# Substitutions at the interface of an antibody Fv with 5-hydroxyisourate hydrolase

## The starting interface

The starting design is an antibody Fv set against 5-hydroxyisourate hydrolase from Candidatus Kentron sp. LFY. Residues are numbered sequentially along each chain, not by an antibody scheme.

Target sequence: MMNISVHILDMADGRGATEVPIRLEREISPGQSIVVFVGITLPDGRRMDLLPKKAPMGIYRMIIDSGAYFARRDIVARFPRILITFRADQDVNYHLPVYIGPHAFQTYRGS

Starting design: VH: QVQLKESGPGLVAPSQSLSITCTVSGFSLTSYEVNWVRQPPGKGLEWLGMIYESGKASYNSALKSRLSISKDNSKSQVFLKMNSLHTDDTARYYCARREQQDIEYWGQGTTLTVSS VL: DIQMTQSPASLSASVGETVTITCRASGNIGDLLAWYQQKQGKSPQLLVYYTDDLADGVPSRFSGSGSGTQYSLKINSLQPEDFGSYYCQHPSYDSFTFGGGTKLEIK

Computed backbone of the complex, before any changes:
Amino acid sequence: MMNISVHILDMADGRGATEVPIRLEREISPGQSIVVFVGITLPDGRRMDLLPKKAPMGIYRMIIDSGAYFARRDIVARFPRILITFRADQDVNYHLPVYIGPHAFQTYRGS
Amino acid sequence: QVQLKESGPGLVAPSQSLSITCTVSGFSLTSYEVNWVRQPPGKGLEWLGMIYESGKASYNSALKSRLSISKDNSKSQVFLKMNSLHTDDTARYYCARREQQDIEYWGQGTTLTVSS
Amino acid sequence: DIQMTQSPASLSASVGETVTITCRASGNIGDLLAWYQQKQGKSPQLLVYYTDDLADGVPSRFSGSGSGTQYSLKINSLQPEDFGSYYCQHPSYDSFTFGGGTKLEIK
Repeated sequence: MMNISVHILDMADGRGATEVPIRLEREISPGQSIVVFVGITLPDGRRMDLLPKKAPMGIYRMIIDSGAYFARRDIVARFPRILITFRADQDVNYHLPVYIGPHAFQTYRGS
Repeated sequence: QVQLKESGPGLVAPSQSLSITCTVSGFSLTSYEVNWVRQPPGKGLEWLGMIYESGKASYNSALKSRLSISKDNSKSQVFLKMNSLHTDDTARYYCARREQQDIEYWGQGTTLTVSS
Repeated sequence: DIQMTQSPASLSASVGETVTITCRASGNIGDLLAWYQQKQGKSPQLLVYYTDDLADGVPSRFSGSGSGTQYSLKINSLQPEDFGSYYCQHPSYDSFTFGGGTKLEIK
């Protein structure tokens, strides 16, 4: 069954970025999206099963509040929010790994 | 089958502390979040807080200074503690399991009366 | 934090009537709106999730709708077992918010 997961890591030490606010949206038409998940990452930097069982395939966008994470550490992040748009068009789990730092971020195809 | 059952003291004096235990079965506390919700007599539902799979807790900001949520995974128990009780803390207290974004499974609730 | 304003606070209706309960959010909440039913003396039960998806076993006379900040629960052809209270609910990043509730009394 199609689903989405995220793993956010702090570039400085390679550990999970805990309590990072995340929002998942689904694009329903050009320029229009709806919110399908809100939450925070757990202590290991993960959040699993972001979609309900009947979630449609389509274009999804992950919004990561990197700024809130770094502000809690008294750091002003160059990237206060990170937006990652991706296609979910197969009956698989889409894992989204993200490394965050105050001056850089990186993502790649996890699965 | 998924079940949650609350047990607590029933009657507590003002200014004392509350401790309520939620015992769960049919699922592991390492896999699901558990929420606490209360309902004063004749009133609506008030979310109190939750505990994540990891053991991290989150609280209603208005009550945060008085609340503590913890758990024992091996005993399948979640604990709600509340200090400095007032008479308006009189309510039915529920524990409930979150399913993604919604609260799908509820306990029967236990009544707490705060009275001298 | 998002505030949920639910109306009406109470409602009386006869069996067979159609009623609508509304929930207004203080900001855009998208699809993340659930409805719960609580019968007298019982625990709440999930009725609708993601605005308009019926939970398992919920009769088709219930329907949810809405977008943005305005959401509704409609009950067609009320039955005696529909008596009780109804609550909307929205999750936030690390919290949950319930509406104030609507007590539905059957005449």

All structures and effects on binding come from computational prediction, and none has been measured.

The Fv lies across the largely hydrophobic target strand running from Ile34 to Ile40. All three light-chain loops meet this strand, as does heavy-chain CDR-H3, which also reaches target Leu51 and Pro52. CDR-H2 covers target Ile40, Leu42 and Pro43. Salt bridges join heavy-chain Glu33 to target Arg47, heavy-chain Lys56 to target Glu19, and light-chain Asp31 to target Arg26.

Each variant is built from and compared with the template, meaning the best design so far.

## The light-chain loops and CDR-H3

The first variant combines light-chain Y50F and Y93F. Tyr50 hydrogen-bonds to the backbone of target Val36, while Tyr93 lies across target Pro21 to Arg23, Val38 and Gly39 and hydrogen-bonds to Arg23. The pair is predicted to weaken the interaction greatly, and no reliable binding pose emerges. Both rings lose their hydroxyls, so the starting pose may depend on at least one of these hydrogen bonds.

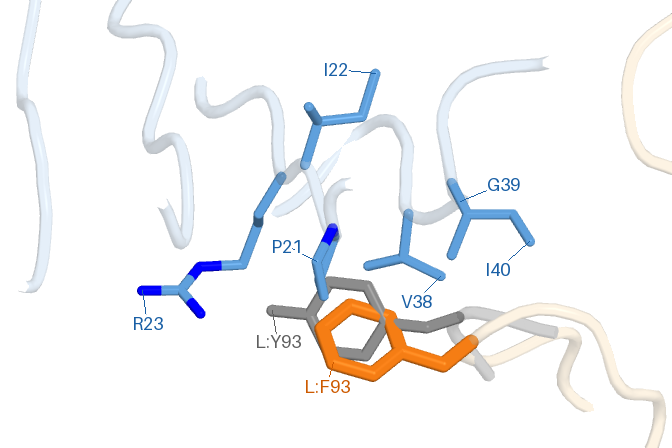
Light-chain Y93F overlaid on the earlier pose near target Pro21, Arg23 and Val38, with the old side chain gray, the new one orange and target residues blue. The close-ups each come from a single predicted structure, whose polar contacts are dashed; the text follows the consensus of the predictions, so the two can differ.

Light-chain L32K and Y93D alter the same tyrosine and a CDR-L1 leucine that rests on target Val35 through Val38. Predicted binding falls far behind the template's, again without a settled pose. A likely reason is the cost of burying charged groups against a nonpolar strand.

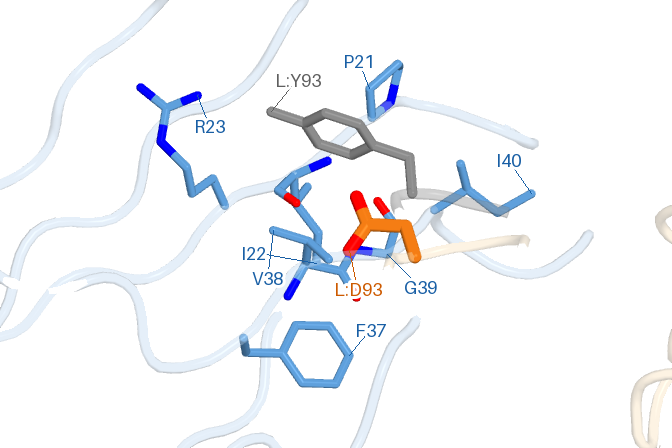
Light-chain Y93D overlaid on the earlier pose near target Pro21, Arg23 and Val38.

Heavy-chain Q100R and Q101N come with light-chain D31A and D53Y. Gln100 meets target Leu51 and Pro52, and Gln101 touches target Phe37 and hydrogen-bonds to the Val38 backbone. Asp31 pairs with target Arg26 and Val35, while Asp53 has no stable partner. The modelled result is a probable improvement, and this variant becomes the template.

Arg100 now lies against target Phe37, and Asn101 retains the glutamine's contacts. Ala31 gives up the salt bridge but keeps the backbone bond to target Val35. Tyr53 reaches target Pro52 and the Lys54 backbone. Wider coverage of the target's Pro52 loop may help, although no substitution can be credited alone.

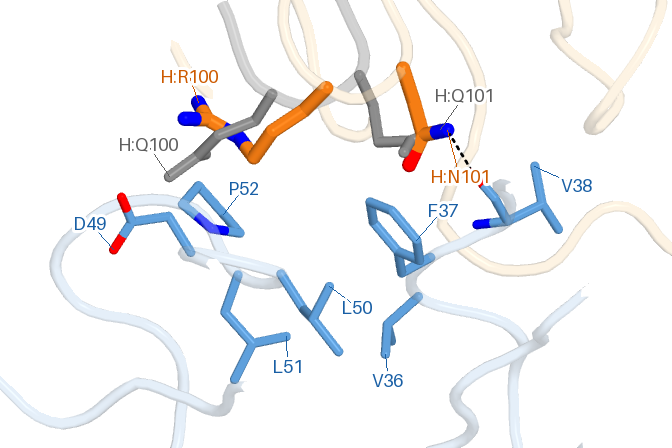
Heavy-chain Q100R and Q101N beside target Phe37, Val38, Leu51 and Pro52.

Heavy-chain N101Q restores glutamine at the contact with target Phe37 and Val38, while light-chain P91V replaces a proline that only grazes Val38. The prediction reads as a large loss in affinity, with no dependable pose. Glutamine was accommodated in the starting design, so losing the proline's constraint on CDR-L3 is a plausible but untested cause.

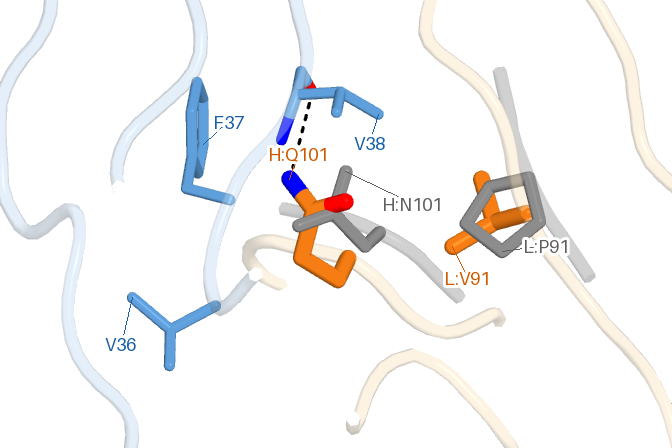
Heavy-chain N101Q and light-chain P91V near target Val36, Phe37 and Val38.

## CDR-H2 and the strand contacts

Heavy-chain Y52F and S54G change a ring resting on target Ile40 and a serine now hydrogen-bonded to target Glu19. Modelled in complex, this variant appears to bind more strongly, and it is carried forward. Phe52 stays on Ile40, while Gly54 hardly meets the target. Heavy-chain Asn101 gains a bond to the target Val36 backbone, and the Val35 backbone bond passes from light-chain Ala31 to Gly30. A less polar, more flexible CDR-H2 may let the Fv settle better.

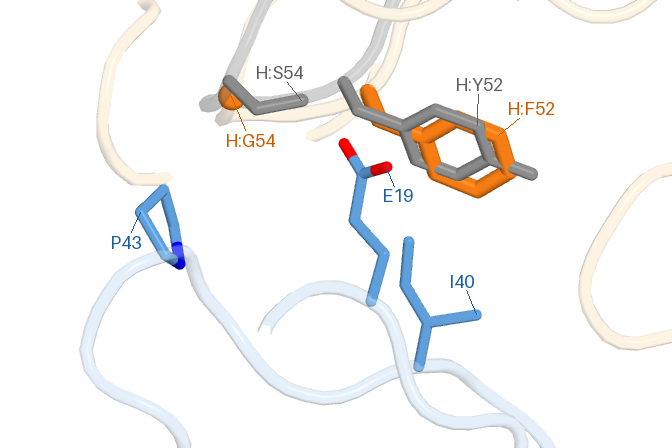
Heavy-chain S54G and Y52F with target Glu19, Ile40 and Pro43.

Heavy-chain E33D and E53R alter two glutamates that both form salt bridges with target Arg47 in this template. Together they are expected to weaken the interaction sharply. Asp33 keeps its bridge, but Arg53 brings a bulky, positively charged side chain next to Arg47, making repulsion or crowding a likely explanation.

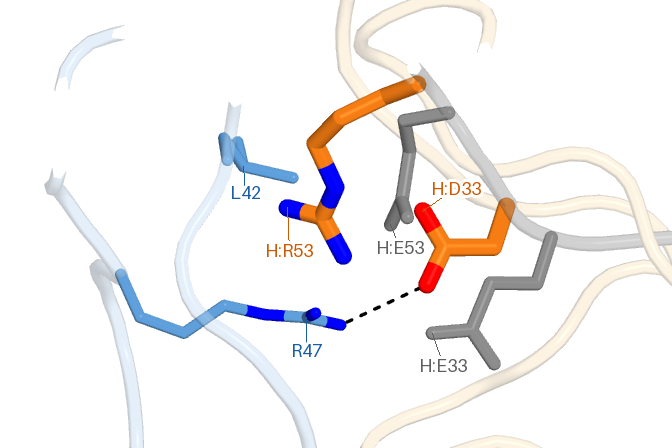
Heavy-chain E53R and E33D beside target Leu42 and Arg47.

Light-chain L32V and Y50V shorten the leucine on target Val35 and Val38 and the tyrosine on target Val36 and Pro52. Computed binding trails that of the template. Val32 touches Val35 and Val36 but no longer Val38, and Val50 keeps only Pro52, losing the backbone hydrogen bond. The valines seem too short to cover the strand as well.

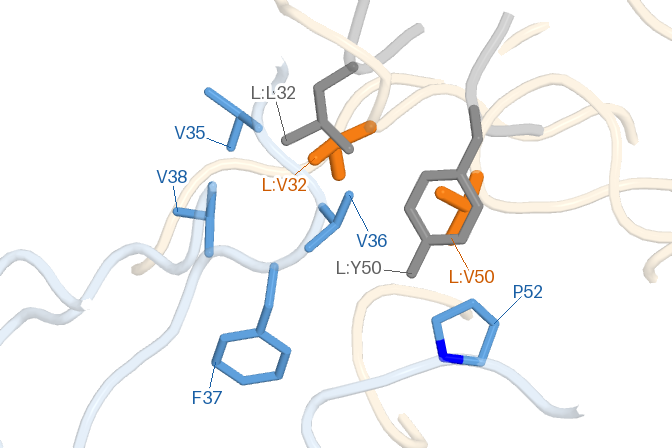
Light-chain L32V and Y50V near target Val35 through Val38 and Pro52.

In light-chain Y93V and F96M, the tyrosine currently covers target Pro21, Gly39 and Ile40, and the phenylalanine has no lasting target contact. The predicted effect is a probable improvement, and both substitutions enter the template. Val93 sits on target Val38 and Gly39, while Met96 stays clear of the target. Tyr93 had already lost its hydrogen bond to target Arg23, so a compact nonpolar residue may now suit the site, though Met96 could contribute indirectly.

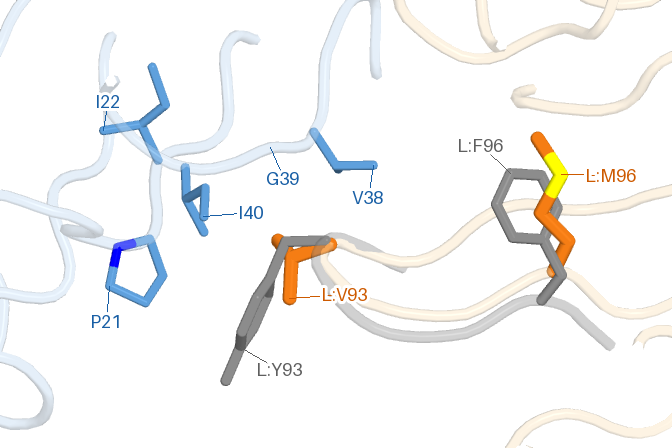
Light-chain Y93V and F96M with target Pro21, Val38, Gly39 and Ile40.

Heavy-chain E53V replaces the glutamate touching target Leu42 and Arg47, and light-chain G30I replaces the glycine whose backbone bonds to target Val35. The model points to a loss in affinity. The salt bridge disappears, although Val53 adds contact with target Pro43 and Ile30 with target Ile34. The extra packing apparently does not compensate, perhaps because branched side chains strain these loops.

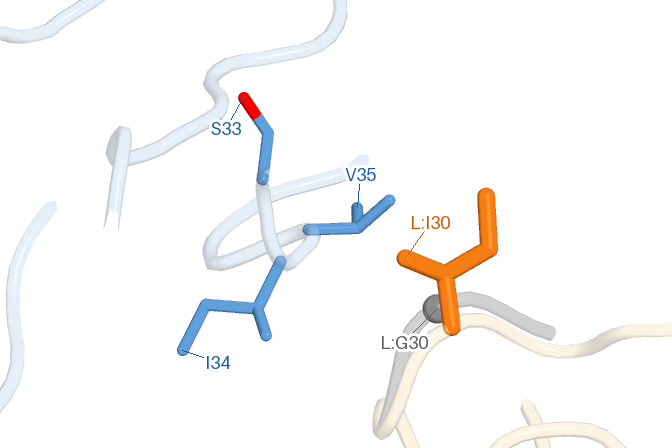
Light-chain G30I beside target Ser33, Ile34 and Val35.

Heavy-chain R100T and light-chain G30A change the arginine lying on target Phe37 and that same glycine. In the modelled complex, the variant appears to be a much weaker binder. Ala30 preserves the backbone bond, but Thr100 only skims target Phe37 and its neighbours. Arginine's reach probably matters, although a preference for glycine at light-chain position 30 would also fit.

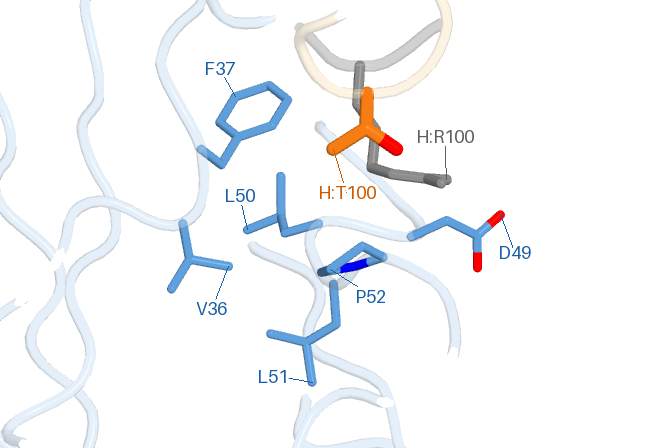
Heavy-chain R100T near target Phe37, Leu50 and Pro52.

Heavy-chain R98V removes an arginine now hydrogen-bonded to the target Val38 backbone, and light-chain A31I enlarges an alanine touching target Ile34. The combination is predicted to weaken the interaction. Ile31 adds contacts with target Val35 and Val36, but Val98 has no steady partner. Heavy-chain Glu33 and Arg100 also lose hold of target Arg47 and Phe37, respectively, suggesting that Arg98 helps position the heavy chain.

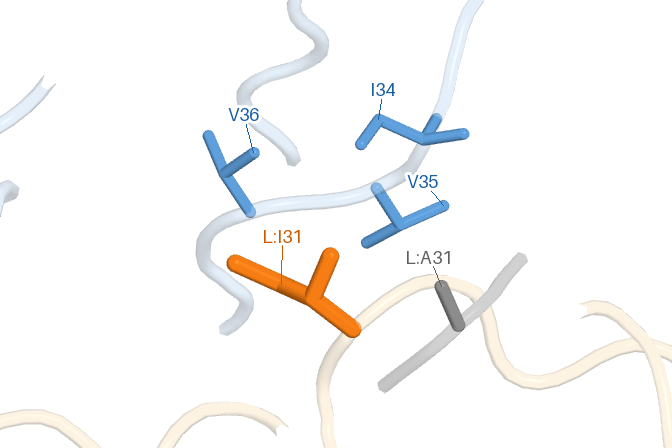
Light-chain A31I against target Ile34, Val35 and Val36.

Heavy-chain E53G and K56S trim the glutamate at target Leu42 and Arg47 and the lysine resting on target Glu19. Predicted binding surpasses that of the template, which this variant replaces. Gly53 barely reaches the target, while Ser56 hydrogen-bonds to Glu19 through both backbone and side chain. The salt bridge from position 53 is thus dispensable here, and smaller residues may let the loop approach Glu19 more closely.

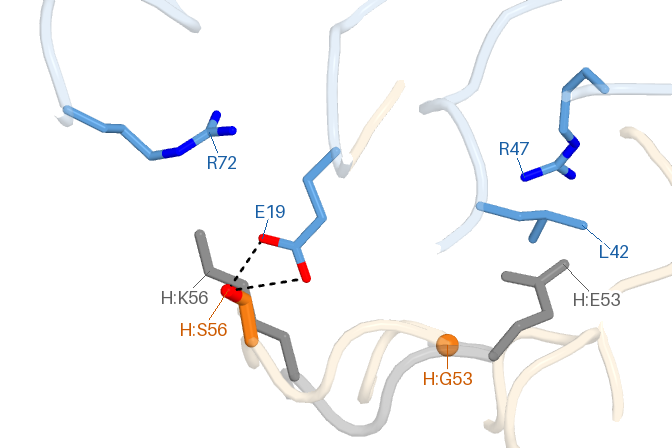
Heavy-chain K56S and E53G with target Glu19, Leu42 and Arg47.

## The light-chain surface and heavy-chain rim

Heavy-chain G54M and light-chain L32R replace a glycine at the fringe of target Glu19 and Pro43 and the leucine on target Val35 and Val38. The computed result is a probable severe impairment, with no trustworthy pose. Arginine, like lysine before it, puts charge on the hydrophobic strand, and methionine may also disturb the CDR-H2 turn.

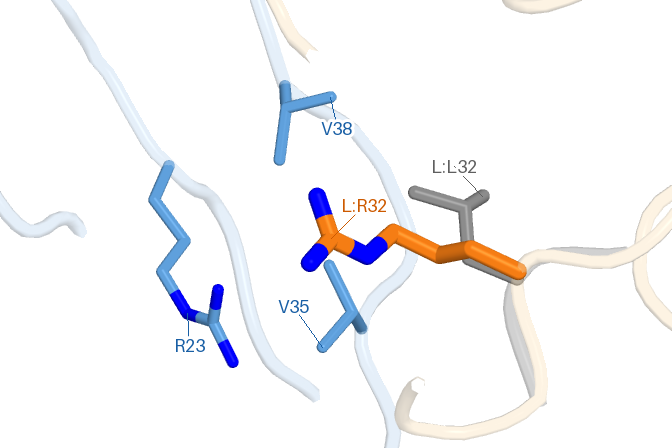
Light-chain L32R overlaid on the earlier pose near target Arg23, Val35 and Val38.

Light-chain T51V changes a single CDR-L2 residue with no stable target contact. The prediction indicates a probable gain in affinity, and the substitution is retained. Val51 does not engage the target either, so any benefit is presumably indirect. In neighbouring CDR-L1, Ala31 takes back the target Val35 backbone bond from Gly30, and both Ala31 and Leu32 gain contact with target Val36.

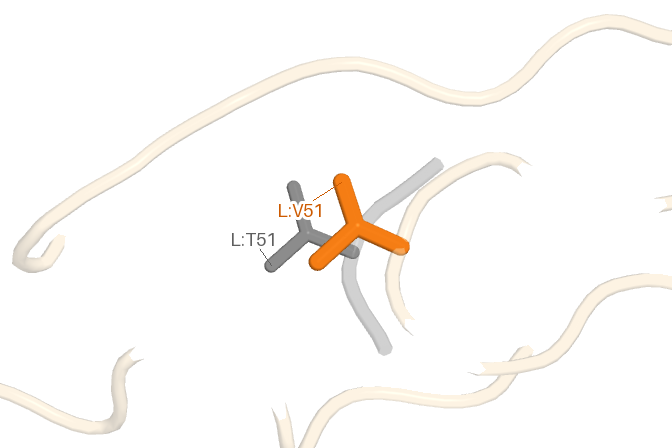
Light-chain T51V, with no target residue close enough to be drawn.

Light-chain L32F and Y53F alter the leucine spanning target Val35 through Val38 and the tyrosine at target Pro52 and Lys54. Once modelled with the target, this variant looks far weaker as a binder. Phe32 touches the same residues, but adjacent Ala31 loses its hold on Val35 and Val36, and Phe53 cannot hydrogen-bond to the Lys54 backbone. Crowding, the missing hydroxyl, or both could be responsible.

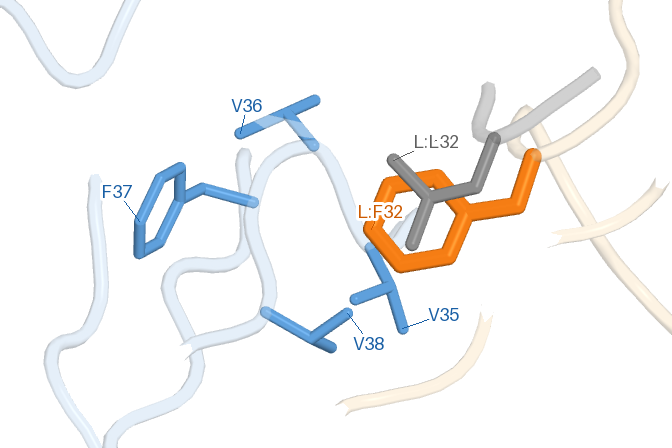
Light-chain L32F against target Val35 through Val38.

Heavy-chain S31D and G53L change residues that only brush target Leu42 and Pro43, respectively. They are expected to weaken the interaction substantially. Asp31 finds no partner, and although Leu53 contacts both target residues, heavy-chain Ser56 loses its backbone bond to target Glu19. Added bulk may push CDR-H2 out of position.

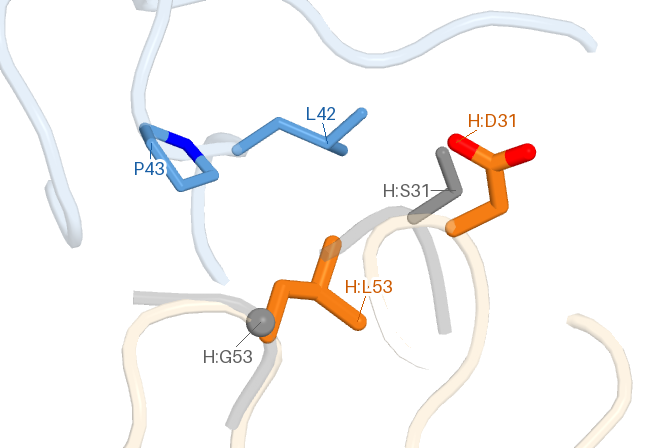
Heavy-chain G53L and S31D near target Leu42 and Pro43.

Heavy-chain T30E and E33Q replace a threonine skirting target Leu42 and Pro43 and the glutamate paired with target Arg47. Predicted binding resembles that of the template, which stays unchanged. Glu30 remains peripheral, Gln33 loses the salt bridge, and light-chain Tyr50 loses its bond to target Val36, while heavy-chain Arg100 gains target Pro52. The salt bridge may contribute little, or the changes may offset each other.

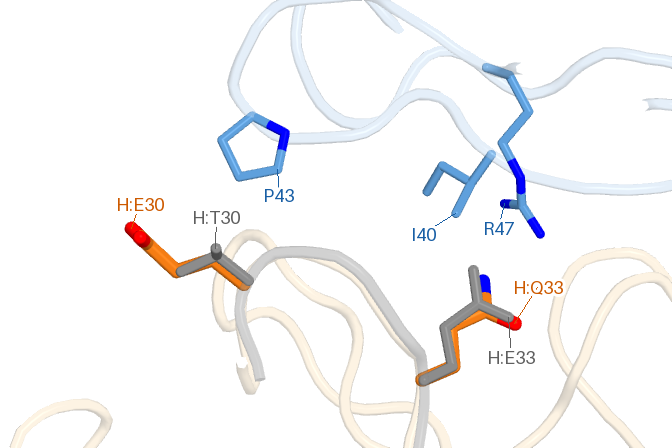
Heavy-chain E33Q and T30E with target Ile40, Pro43 and Arg47.

Heavy-chain G54Y and N101Y put tyrosines in place of the glycine near target Glu19 and the asparagine at target Phe37 and Val38. The model suggests a large loss in affinity. Tyr54 engages target Thr18 and Glu19, but Tyr101 loses the Val38 backbone bond. Heavy-chain Ser56 also loses its backbone bond to Glu19, and heavy-chain Glu33 its salt bridge. The large rings probably displace the heavy chain.

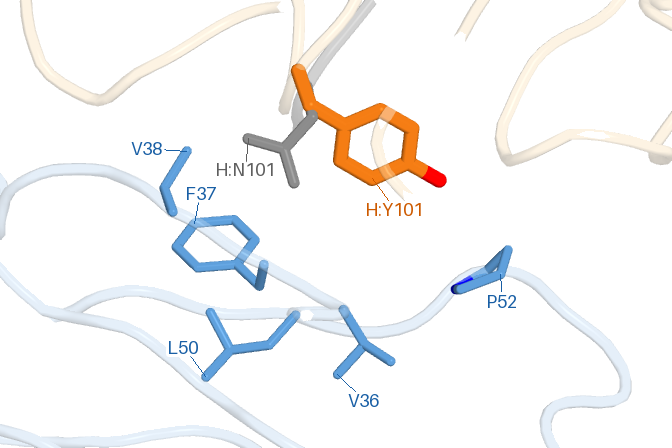
Heavy-chain N101Y near target Val36, Phe37 and Val38.

## The resulting interface

The best design carries heavy-chain Y52F, E53G, S54G, K56S, Q100R and Q101N, with light-chain D31A, T51V, D53Y, Y93V and F96M. It is predicted to bind far better than the starting design, and its interface is modelled with confidence.

Final design: VH: QVQLKESGPGLVAPSQSLSITCTVSGFSLTSYEVNWVRQPPGKGLEWLGMIFGGGSASYNSALKSRLSISKDNSKSQVFLKMNSLHTDDTARYYCARRERNDIEYWGQGTTLTVSS VL: DIQMTQSPASLSASVGETVTITCRASGNIGALLAWYQQKQGKSPQLLVYYVDYLADGVPSRFSGSGSGTQYSLKINSLQPEDFGSYYCQHPSVDSMTFGGGTKLEIK

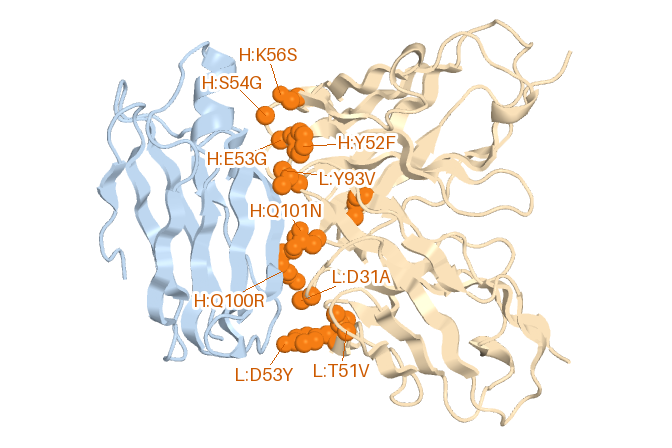
The whole final complex, with the target pale blue, the binder pale orange and side chains that differ from the start as orange spheres.

The predictions favor a binder that covers the target strand from Val35 to Ile40 with well-fitted nonpolar side chains while hydrogen-bonding to its backbone. Light-chain Ala31, Leu32 and Val93 and heavy-chain Phe52 supply the packing. Light-chain Ala31 and Tyr50 and heavy-chain Arg98 and Asn101 supply the bonds. The target loop from Leu50 to Lys54 suits the long heavy-chain Arg100 and the light-chain tyrosines at 50 and 53. Facing target Glu19 and Pro43, small residues are favored: heavy-chain Gly53, Gly54 and Ser56. Salt bridges appear less important.

Most substitutions were tested in combination, so individual preferences remain inferences. With that limit, the predictions argue against charge or a change of size at light-chain position 32, replacing light-chain Gly30 or Pro91, and removing the hydroxyls of light-chain Tyr50 and Tyr53. They also disfavor shortening the CDR-H3 arginines, adding positive charge beside target Arg47, and placing bulky side chains at heavy-chain positions 53, 54 or 101.